Designing a helical minibinder against an Actinomycetes ester cyclase

This site on an ester cyclase from Actinomycetes poses a problem of mixed chemistry. Its strands expose aliphatic and aromatic side chains, with acidic and basic groups among them and in the nearby loops. A binder has to cover that surface while making up for any water it strips from the charges. The candidate here is a 71-residue minibinder that meets the target with two helices.

Target sequence: MTTIDDVTQLVRDYGRLWDADAPRDLVDRVLAPEVVDHDPQPGQQPGREGLRQVLELYHAVFPDLRLTDDDVLVCADRAVLRWHATGTHEGDQLGIPATHREIRFAGIDIVRIEGGRVVERWGYGNDLQVQQQLS

Starting binder sequence: MMTREQRIARLRRQIRELARFIRWFRRELATTTDGAERSVLEAMLDAAIGLYEDAREQLAEEEALLRREQQ

Backbone model:
């Protein structure tokens, strides 16, 4: 049983996963174990554990990463999250030596929700924007 | 770090997925009568159309760059 308010909060919690200070157990509450990432990082393992590793990667690269949920739009079992984020480039793990520059990125994620958890995600704009600012 | 060919492949997949989202949102709109629900669906549809158009523009740019690199 899931209300619009419950789904909206789930999507906001999904966005919060990207915050460097997010609670460590939030991943387990938000993502289904077998969640499908349609826009994975190269070499990403499947499921929730693959996304956990991606989150850890981004947190290592941007230890102060902060995401703002600009719009959360929900219909049926799908949601659109429009977001922007800031972070300081302090790690090398994305393949570019740390520049120590503050960067801003924005994008849209689409998610599908089942059983109170995210079961699929699509991410748009995120990797290209990072590469462009760090080049 | 993705190569140009990998970026092109991702953009093509994203365009196909966004086209499916656009059709899905249009079908939902066709059967939705509540004004507030329609407003949300219209915003979701507009977002998907914008992403679709951006991805097509990026793809055209990447394909042009690839052709120049091969000539």
């Amino acid at each position: 049983m899931t209300t619009i308010d419950d789904v909206t909060q789930l999507v906001r919690d999904y966005g919060r996963l990207w915050d460097a200070d997010a609670p460590r157990d939030l991943v387990d509450r938000v993502l289904a174990p077998e969640v499908v990432d349609h826009d994975p990082q190269p070499g990403q393992q499947p499921g929730r554990e693959g996304l956990r590793q991606v989150l850890e990667l981004y947190h290592a690269v941007f230890p102060d990463l902060r995401l703002t949920d600009d719009d959360v739009l929900v219909c049926a079992d799908r949601a659109v999250l429009r977001w922007h984020a800031t972070g300081t480039h302090e790690g090398d793990q994305l393949g570019i030596p740390a520049t120590h520059r503050e960067i801003r990125f924005a994008g849209i994620d689409i998610v599908r929700i089942e059983g109170g958890r995210v079961v699929e995600r699509w991410g748009y704009g995120n990797d290209l924007q990072v590469q462009q600012q760090l080049s | 770090m993705m190569t140009r060919e990998q970026r092109i492949a991702r953009l093509r997949r994203q365009i196909r997925e966004l086209a499916r989202f656009i059709r899905w949102f249009r079908r939902e709109l066709a059967t939705t009568t509540d004004g507030a629900e329609r407003s949300v669906l219209e915003a979701m549809l507009d977002a998907a159309i914008g992403l679709y158009e951006d991805a097509r523009e990026q793809l055209a740019e990447e394909e042009a760059l690839l052709r120049r690199e091969q000539q």

All structures and changes in binding described here are computed, not measured, and reflect how a structure prediction model rates each mutant's interface. Each mutant is made from the best design so far, the incumbent, and compared with it. Edits always refer to the binder.

R13E+L18F has a strongly negative predicted effect. In helix 1 of the starting binder, Arg13 forms a salt bridge with target Asp39 and a hydrogen bond to the backbone of target His38, while Leu18 rests against target Tyr124. The mutant cannot be placed reliably on the target, so there are no new contacts to read. Repulsion from Asp39 and crowding at Tyr124 are both plausible, but this pair does not separate them.

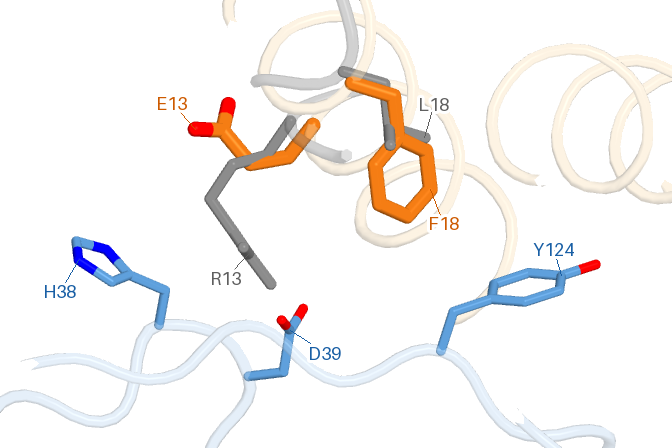
R13E+L18F near target His38, Asp39 and Tyr124, with old side chains in gray, new ones in orange and target residues in blue. The close-ups each come from a single predicted structure, whose polar contacts are dashed; a bond that most other predictions lack is treated as absent in the text.

For L41I+M44L, the predicted effect is positive. Both positions lie in helix 2. Binder Leu41 has no consistent partner, whereas Ile41 reaches target Leu73. Binder Leu44 keeps the methionine's contacts with target Leu73 and Val80 and adds Arg82. Branched aliphatic side chains appear to fit this stretch of strand well, although neither edit can be credited alone. Both are carried forward in the new incumbent.

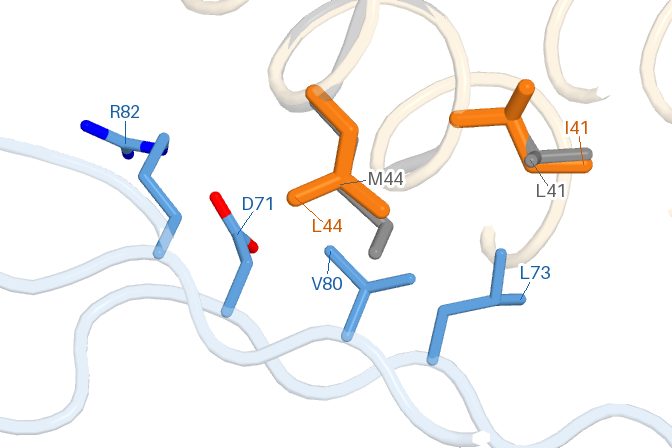
L41I+M44L with target Asp71, Leu73, Val80 and Arg82, the old binder overlaid on the new pose.

The predicted effect of L44V+A48I is negative. The shorter valine at binder position 44 still meets target Leu73 and Val80 but loses Arg82. One turn along helix 2, the isoleucine only trades the alanine's glancing contact with target Ile108 for one with Ile110. The binder also shifts, and its Glu17 and Phe21 stop packing against target Tyr124. Moving bulk along the helix may upset how both helices sit.

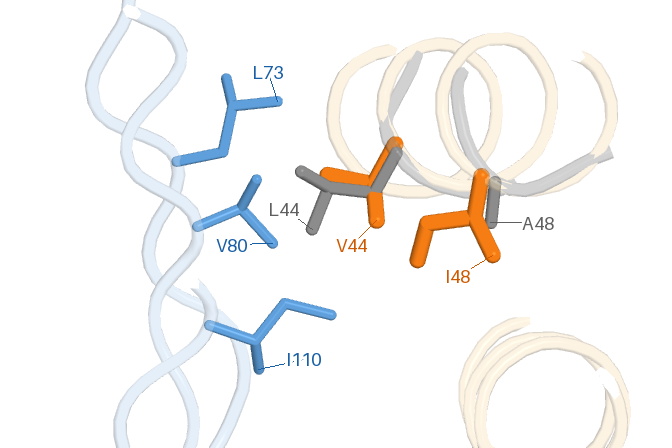
L44V+A48I with target Leu73, Val80 and Ile110, the old binder overlaid on the new pose.

E17L+Q58K comes out strongly negative in the prediction. In helix 1 of the incumbent, Glu17 lies against target Trp122 and Tyr124 and hydrogen bonds to the tyrosine. Leucine touches both rings and Gly123 but cannot make that bond. In helix 2, Gln58 contacts target Leu128, whereas lysine only grazes target Gln132. Binder Arg13 also loses its links to target His38 and Asp39. Either edit, or both, could be responsible.

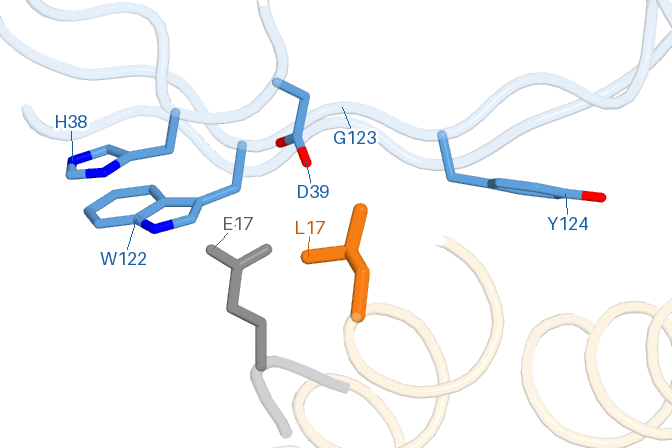
E17L beside target His38, Asp39, Trp122, Gly123 and Tyr124.

With E17H, the predicted effect is neutral. Histidine reproduces the glutamate's contacts with target Trp122 and Tyr124, including the hydrogen bond to Tyr124. This suggests that binder position 17 does not need a negative charge and that another polar side chain of moderate size can serve. The incumbent keeps Glu17.

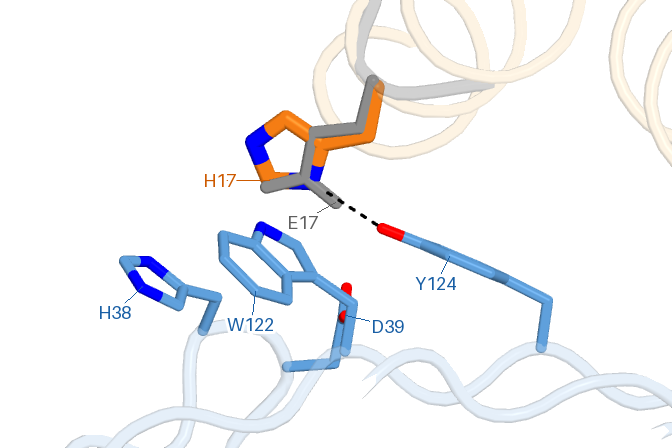
E17H beside target His38, Asp39, Trp122 and Tyr124.

A large negative effect is predicted for F25N. Binder Phe25, in helix 1, covers target Val80, and with asparagine there the model finds no dependable arrangement of the complex. A small amide is probably a poor partner for that nonpolar patch. The ring may also support the binder's own fold, which the interface contacts cannot establish.

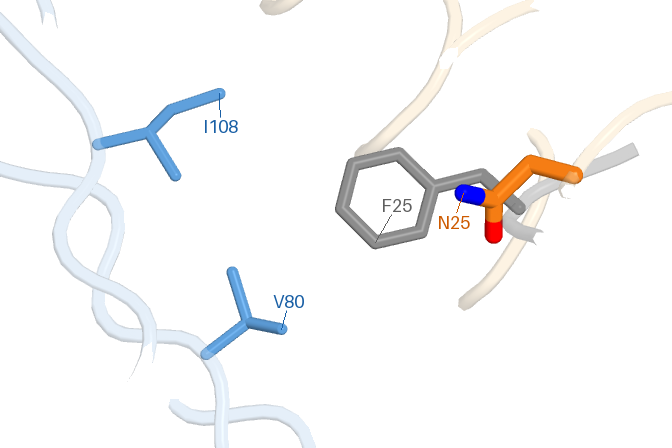
F25N with target Val80 and Ile108.

E17W has a negative predicted effect. The tryptophan spreads over target Asp39, Ile110, Trp122, Gly123 and Tyr124, and it hydrogen bonds to Asp39 in place of Tyr124. Some contacts appear elsewhere, but binder Arg13 loses its salt bridge to target Asp39, binder Phe21 leaves Tyr124, and binder Leu51 leaves target Gly125. The indole seems to win its broader footprint at its neighbours' expense.

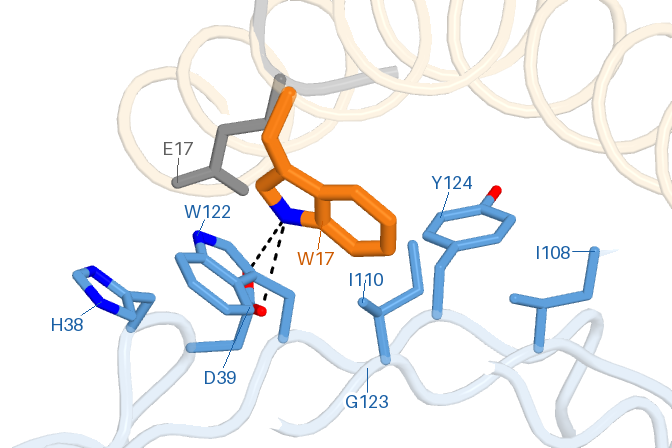
E17W among target His38, Asp39, Ile108, Ile110, Trp122, Gly123 and Tyr124.

For L51V, the predicted effect is negative and large. From helix 2, binder Leu51 reaches target Gly107, Ile108, Tyr124, Gly125 and Asn126. Valine retains only Ile108 and Tyr124, and the binder settles into a shifted position. Glycines leave low spots on a strand's surface, and leucine's extra length is probably needed to reach into this one.

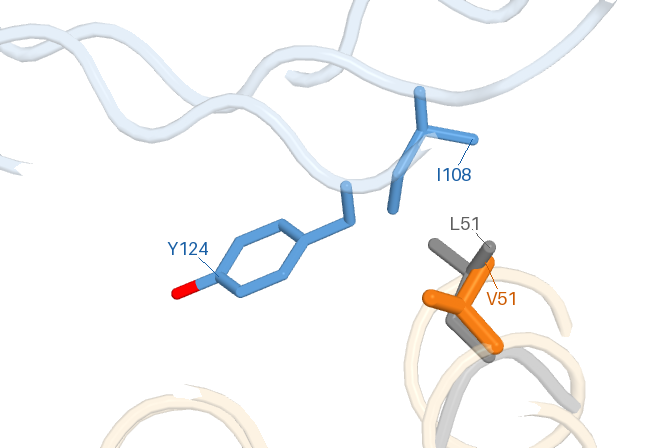
L51V with target Ile108 and Tyr124, the old binder overlaid on the new pose.

R13L+A43D is predicted to be roughly neutral. Binder Leu13 gives up the arginine's salt bridge to target Asp39 and its backbone hydrogen bond, and merely brushes target His38. In helix 2, Ala43 is in marginal contact with target Asp71 and Arg82, and aspartate there brings a like charge near Asp71. Both changes look unfavorable, so the contacts do not explain the result, though it suggests that the Arg13 bonds are dispensable. Neither edit is kept.

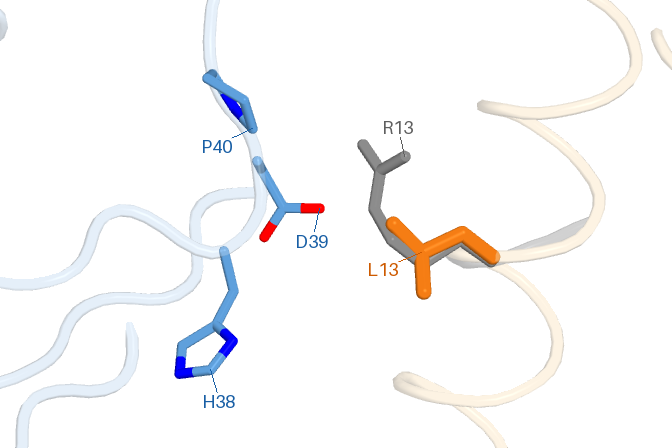
R13L near target His38, Asp39 and Pro40.

E17D+V40I leaves predicted binding essentially unchanged. The shorter Asp17 stays against target Trp122 but loses Tyr124, hydrogen bond included. In helix 2, Ile40 meets target Asp71 just as valine does. Binder Arg10 gains a hydrogen bond to the backbone of target Asp39, while binder Arg13 loses its salt bridge and binder Ala47 loses target Arg82. The hydrogen bond from position 17 thus appears optional, at least in this combination. The incumbent stands.

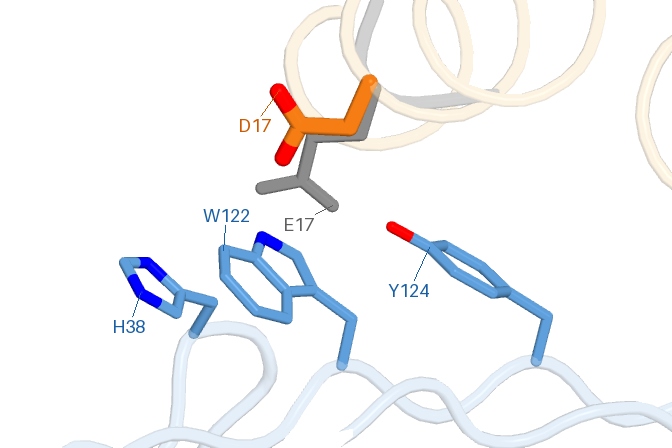
E17D beside target His38, Trp122 and Tyr124.

The predicted effect of E17D+L44A is strongly negative. Here binder Asp17 keeps both aromatic partners and the hydrogen bond to target Tyr124. Binder Ala44, however, loses target Leu73 and scarcely reaches Val80 and Arg82, although binder Val40 picks up Leu73. Since E17D is tolerated alongside V40I, the likelier cause is the gap left by removing most of Leu44's side chain.

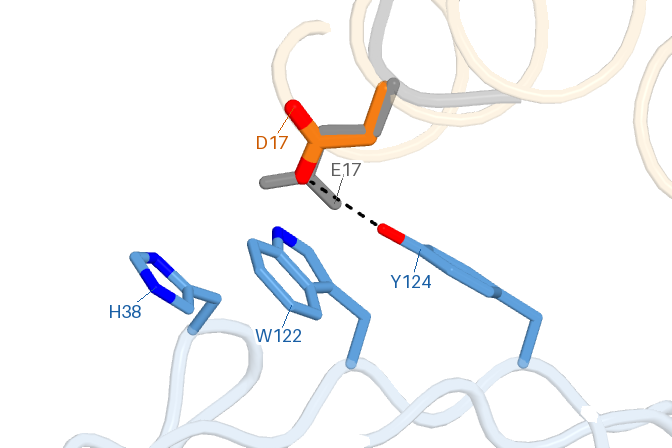
E17D with target His38, Trp122 and Tyr124.

A47L carries a large negative predicted effect. Binder Ala47, in helix 2, sits against target Arg82 and Ile108. Leucine keeps both and adds Gly107, but binder Leu51, one turn away, loses target Gly125. A reasonable inference is that the helix runs close to the target here, so a larger side chain acts as a wedge.

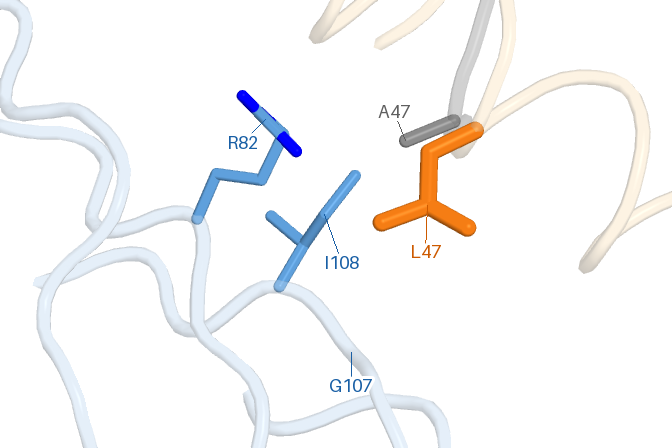
A47L with target Arg82, Gly107 and Ile108.

With L44K, the prediction is strongly negative. Where binder Leu44 nestles among target Leu73, Val80 and Arg82, lysine makes only faint contact with Leu73 and Val74, and the binder adopts a different pose. Burying a positive charge on nonpolar side chains beside an arginine is likely to be costly. Together with the valine and alanine mutants, this points to a need for both size and hydrophobicity at position 44.

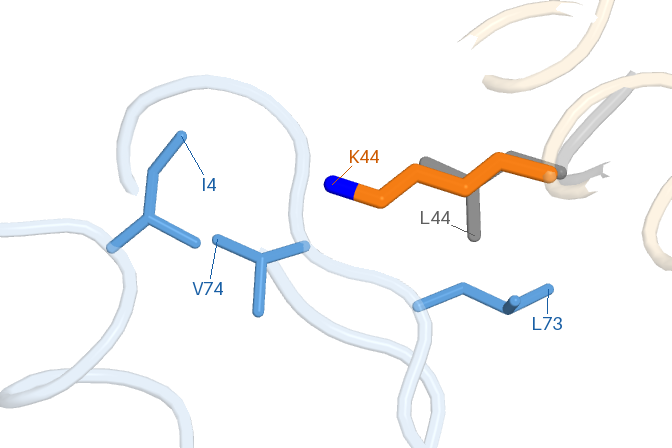
L44K with target Ile4, Leu73 and Val74, the old binder overlaid on the new pose.

Q14R has a positive predicted effect. Binder Gln14, in helix 1, hydrogen bonds to target Asp39 and lies along Tyr124. Arginine keeps the tyrosine contact and forms salt bridges with target Asp39 and Asp127. Its long chain and broad, positively charged tip seem well suited to passing the ring and linking these acidic loop residues. The edit joins L41I+M44L in the new incumbent.

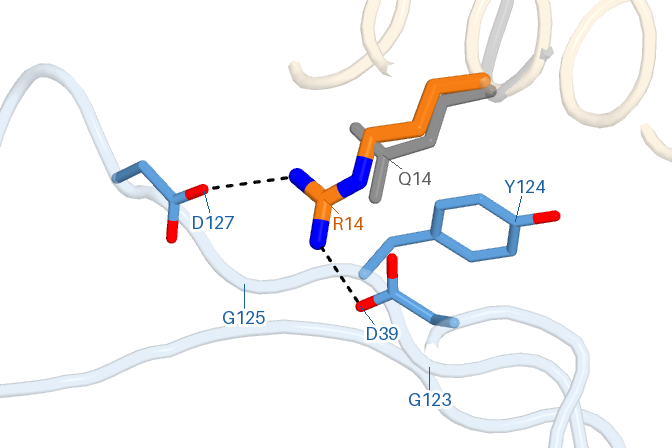
Q14R among target Asp39, Gly123, Tyr124, Gly125 and Asp127.

For W24N, a strongly negative effect is predicted. Binder Trp24, in helix 1, covers target Cys75, Arg78 and Val80, whereas asparagine finds no lasting partner. The loss extends along the helix, as binder Glu17 and Phe21 leave target Trp122 and binder Arg10 loses a salt bridge to target Asp39. The broad indole probably helps to seat the whole helix.

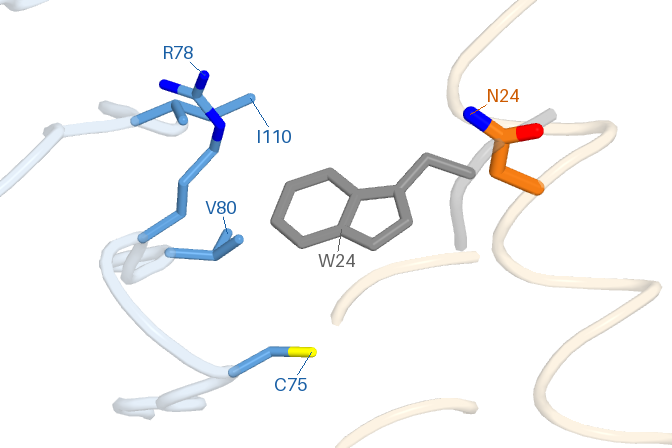
W24N with target Cys75, Arg78, Val80 and Ile110.

F21V+W24L is strongly negative in its predicted effect. In the incumbent, Phe21 of helix 1 fits among target Ile110, Trp122 and Tyr124, next to the patch covered by binder Trp24. The mutant yields no trustworthy placement. Both replacements are hydrophobic, which suggests that size or aromatic shape matters at one or both positions.

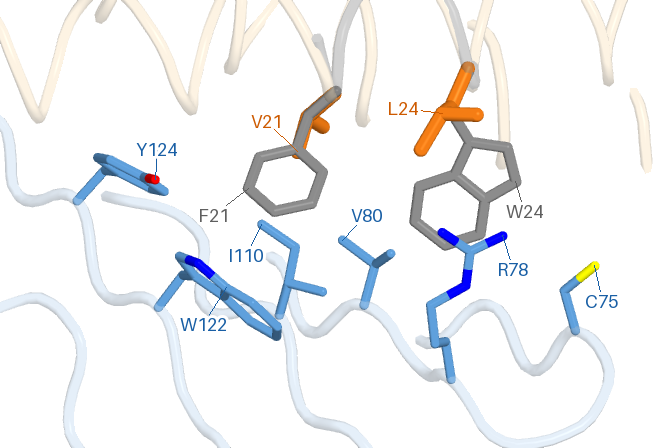
F21V+W24L with target Cys75, Arg78, Val80, Ile110, Trp122 and Tyr124, the mutant overlaid on the earlier design's pose.

R14Y+A43D gives a large negative predicted effect. The incumbent's Arg14 bridges target Asp39 and Asp127, and its Ala43 touches target Arg82. The mutant's position on the target is too uncertain to interpret. Because A43D is tolerated alongside R13L in an earlier incumbent, suspicion falls mainly on the tyrosine, which cannot form those salt bridges, although the aspartate may contribute.

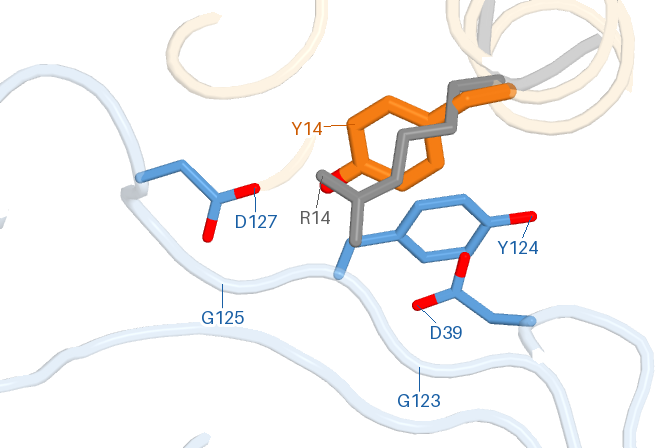
R14Y with target Asp39, Gly123, Tyr124, Gly125 and Asp127, the mutant overlaid on the earlier design's pose.

The effect predicted for R13E+Q58R is strongly negative. Binder Glu13 loses the arginine's bonds to target His38 and Asp39 and makes no stable contact of its own. Binder Arg58 still meets target Leu128, but nearby binder Asp54 loses its hydrogen bond to target Gln129. Both mutants containing R13E fare badly while the one containing R13L is neutral, so an acid near Asp39 may cost more than the missing salt bridge does. R13E is never tested alone, however, and Q58R may share the blame.

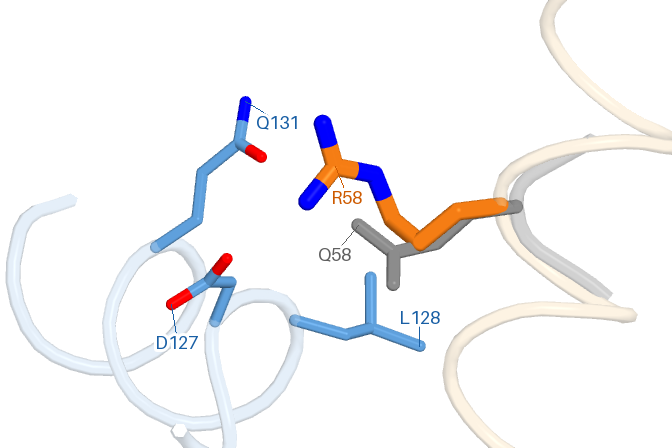
Q58R near target Asp127, Leu128 and Gln131.

The best design overall is the starting binder with Q14R+L41I+M44L. Relative to the start, the predicted effect is strongly positive, and the interface is modelled with confidence.

Final binder sequence: MMTREQRIARLRRRIRELARFIRWFRRELATTTDGAERSVIEALLDAAIGLYEDAREQLAEEEALLRREQQ

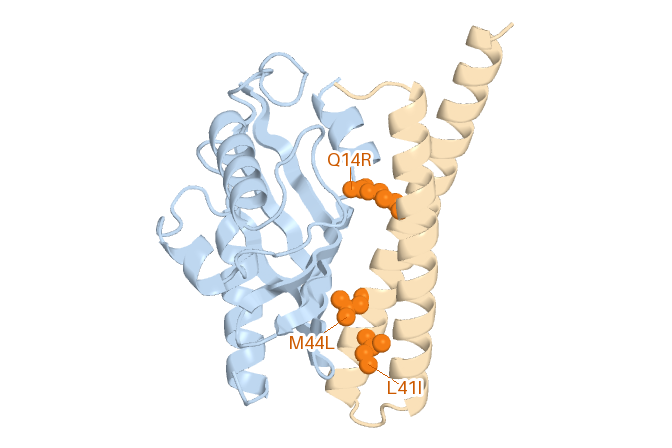
The whole final complex, with the target in pale blue, the binder in pale orange and the side chains changed by Q14R+L41I+M44L as orange spheres.

The predictions favor a binder that lays a closely fitted nonpolar face on the target's strands and presents positive charge to its acidic loops. On helix 1, that means arginine at position 14, joining binder Arg10 in salt bridges to target Asp39 and Asp127. It also means keeping the aromatic group of binder Phe21, Trp24 and Phe25, with the first against target Ile110, Trp122 and Tyr124 and the others around target Val80. On helix 2, the favored arrangement pairs Ile41 and Leu44 over target Leu73, keeps a small alanine at position 47, and uses the reach of Leu51 to contact target Ile108 and the stretch from Tyr124 to Asn126.

Binder position 17 accepts modestly sized polar residues, and positions 13, 40 and 43 show some latitude in paired edits. The predictions disfavor shortening the leucines at 44 and 51, placing lysine at 44, replacing the aromatics with small side chains, and introducing a bulky tryptophan at 17 or leucine at 47. With less certainty, they also argue against an acid at 13 and against losing the charge at 14. A larger side chain that touches more of the target is not favored when it pulls neighbouring residues off their partners.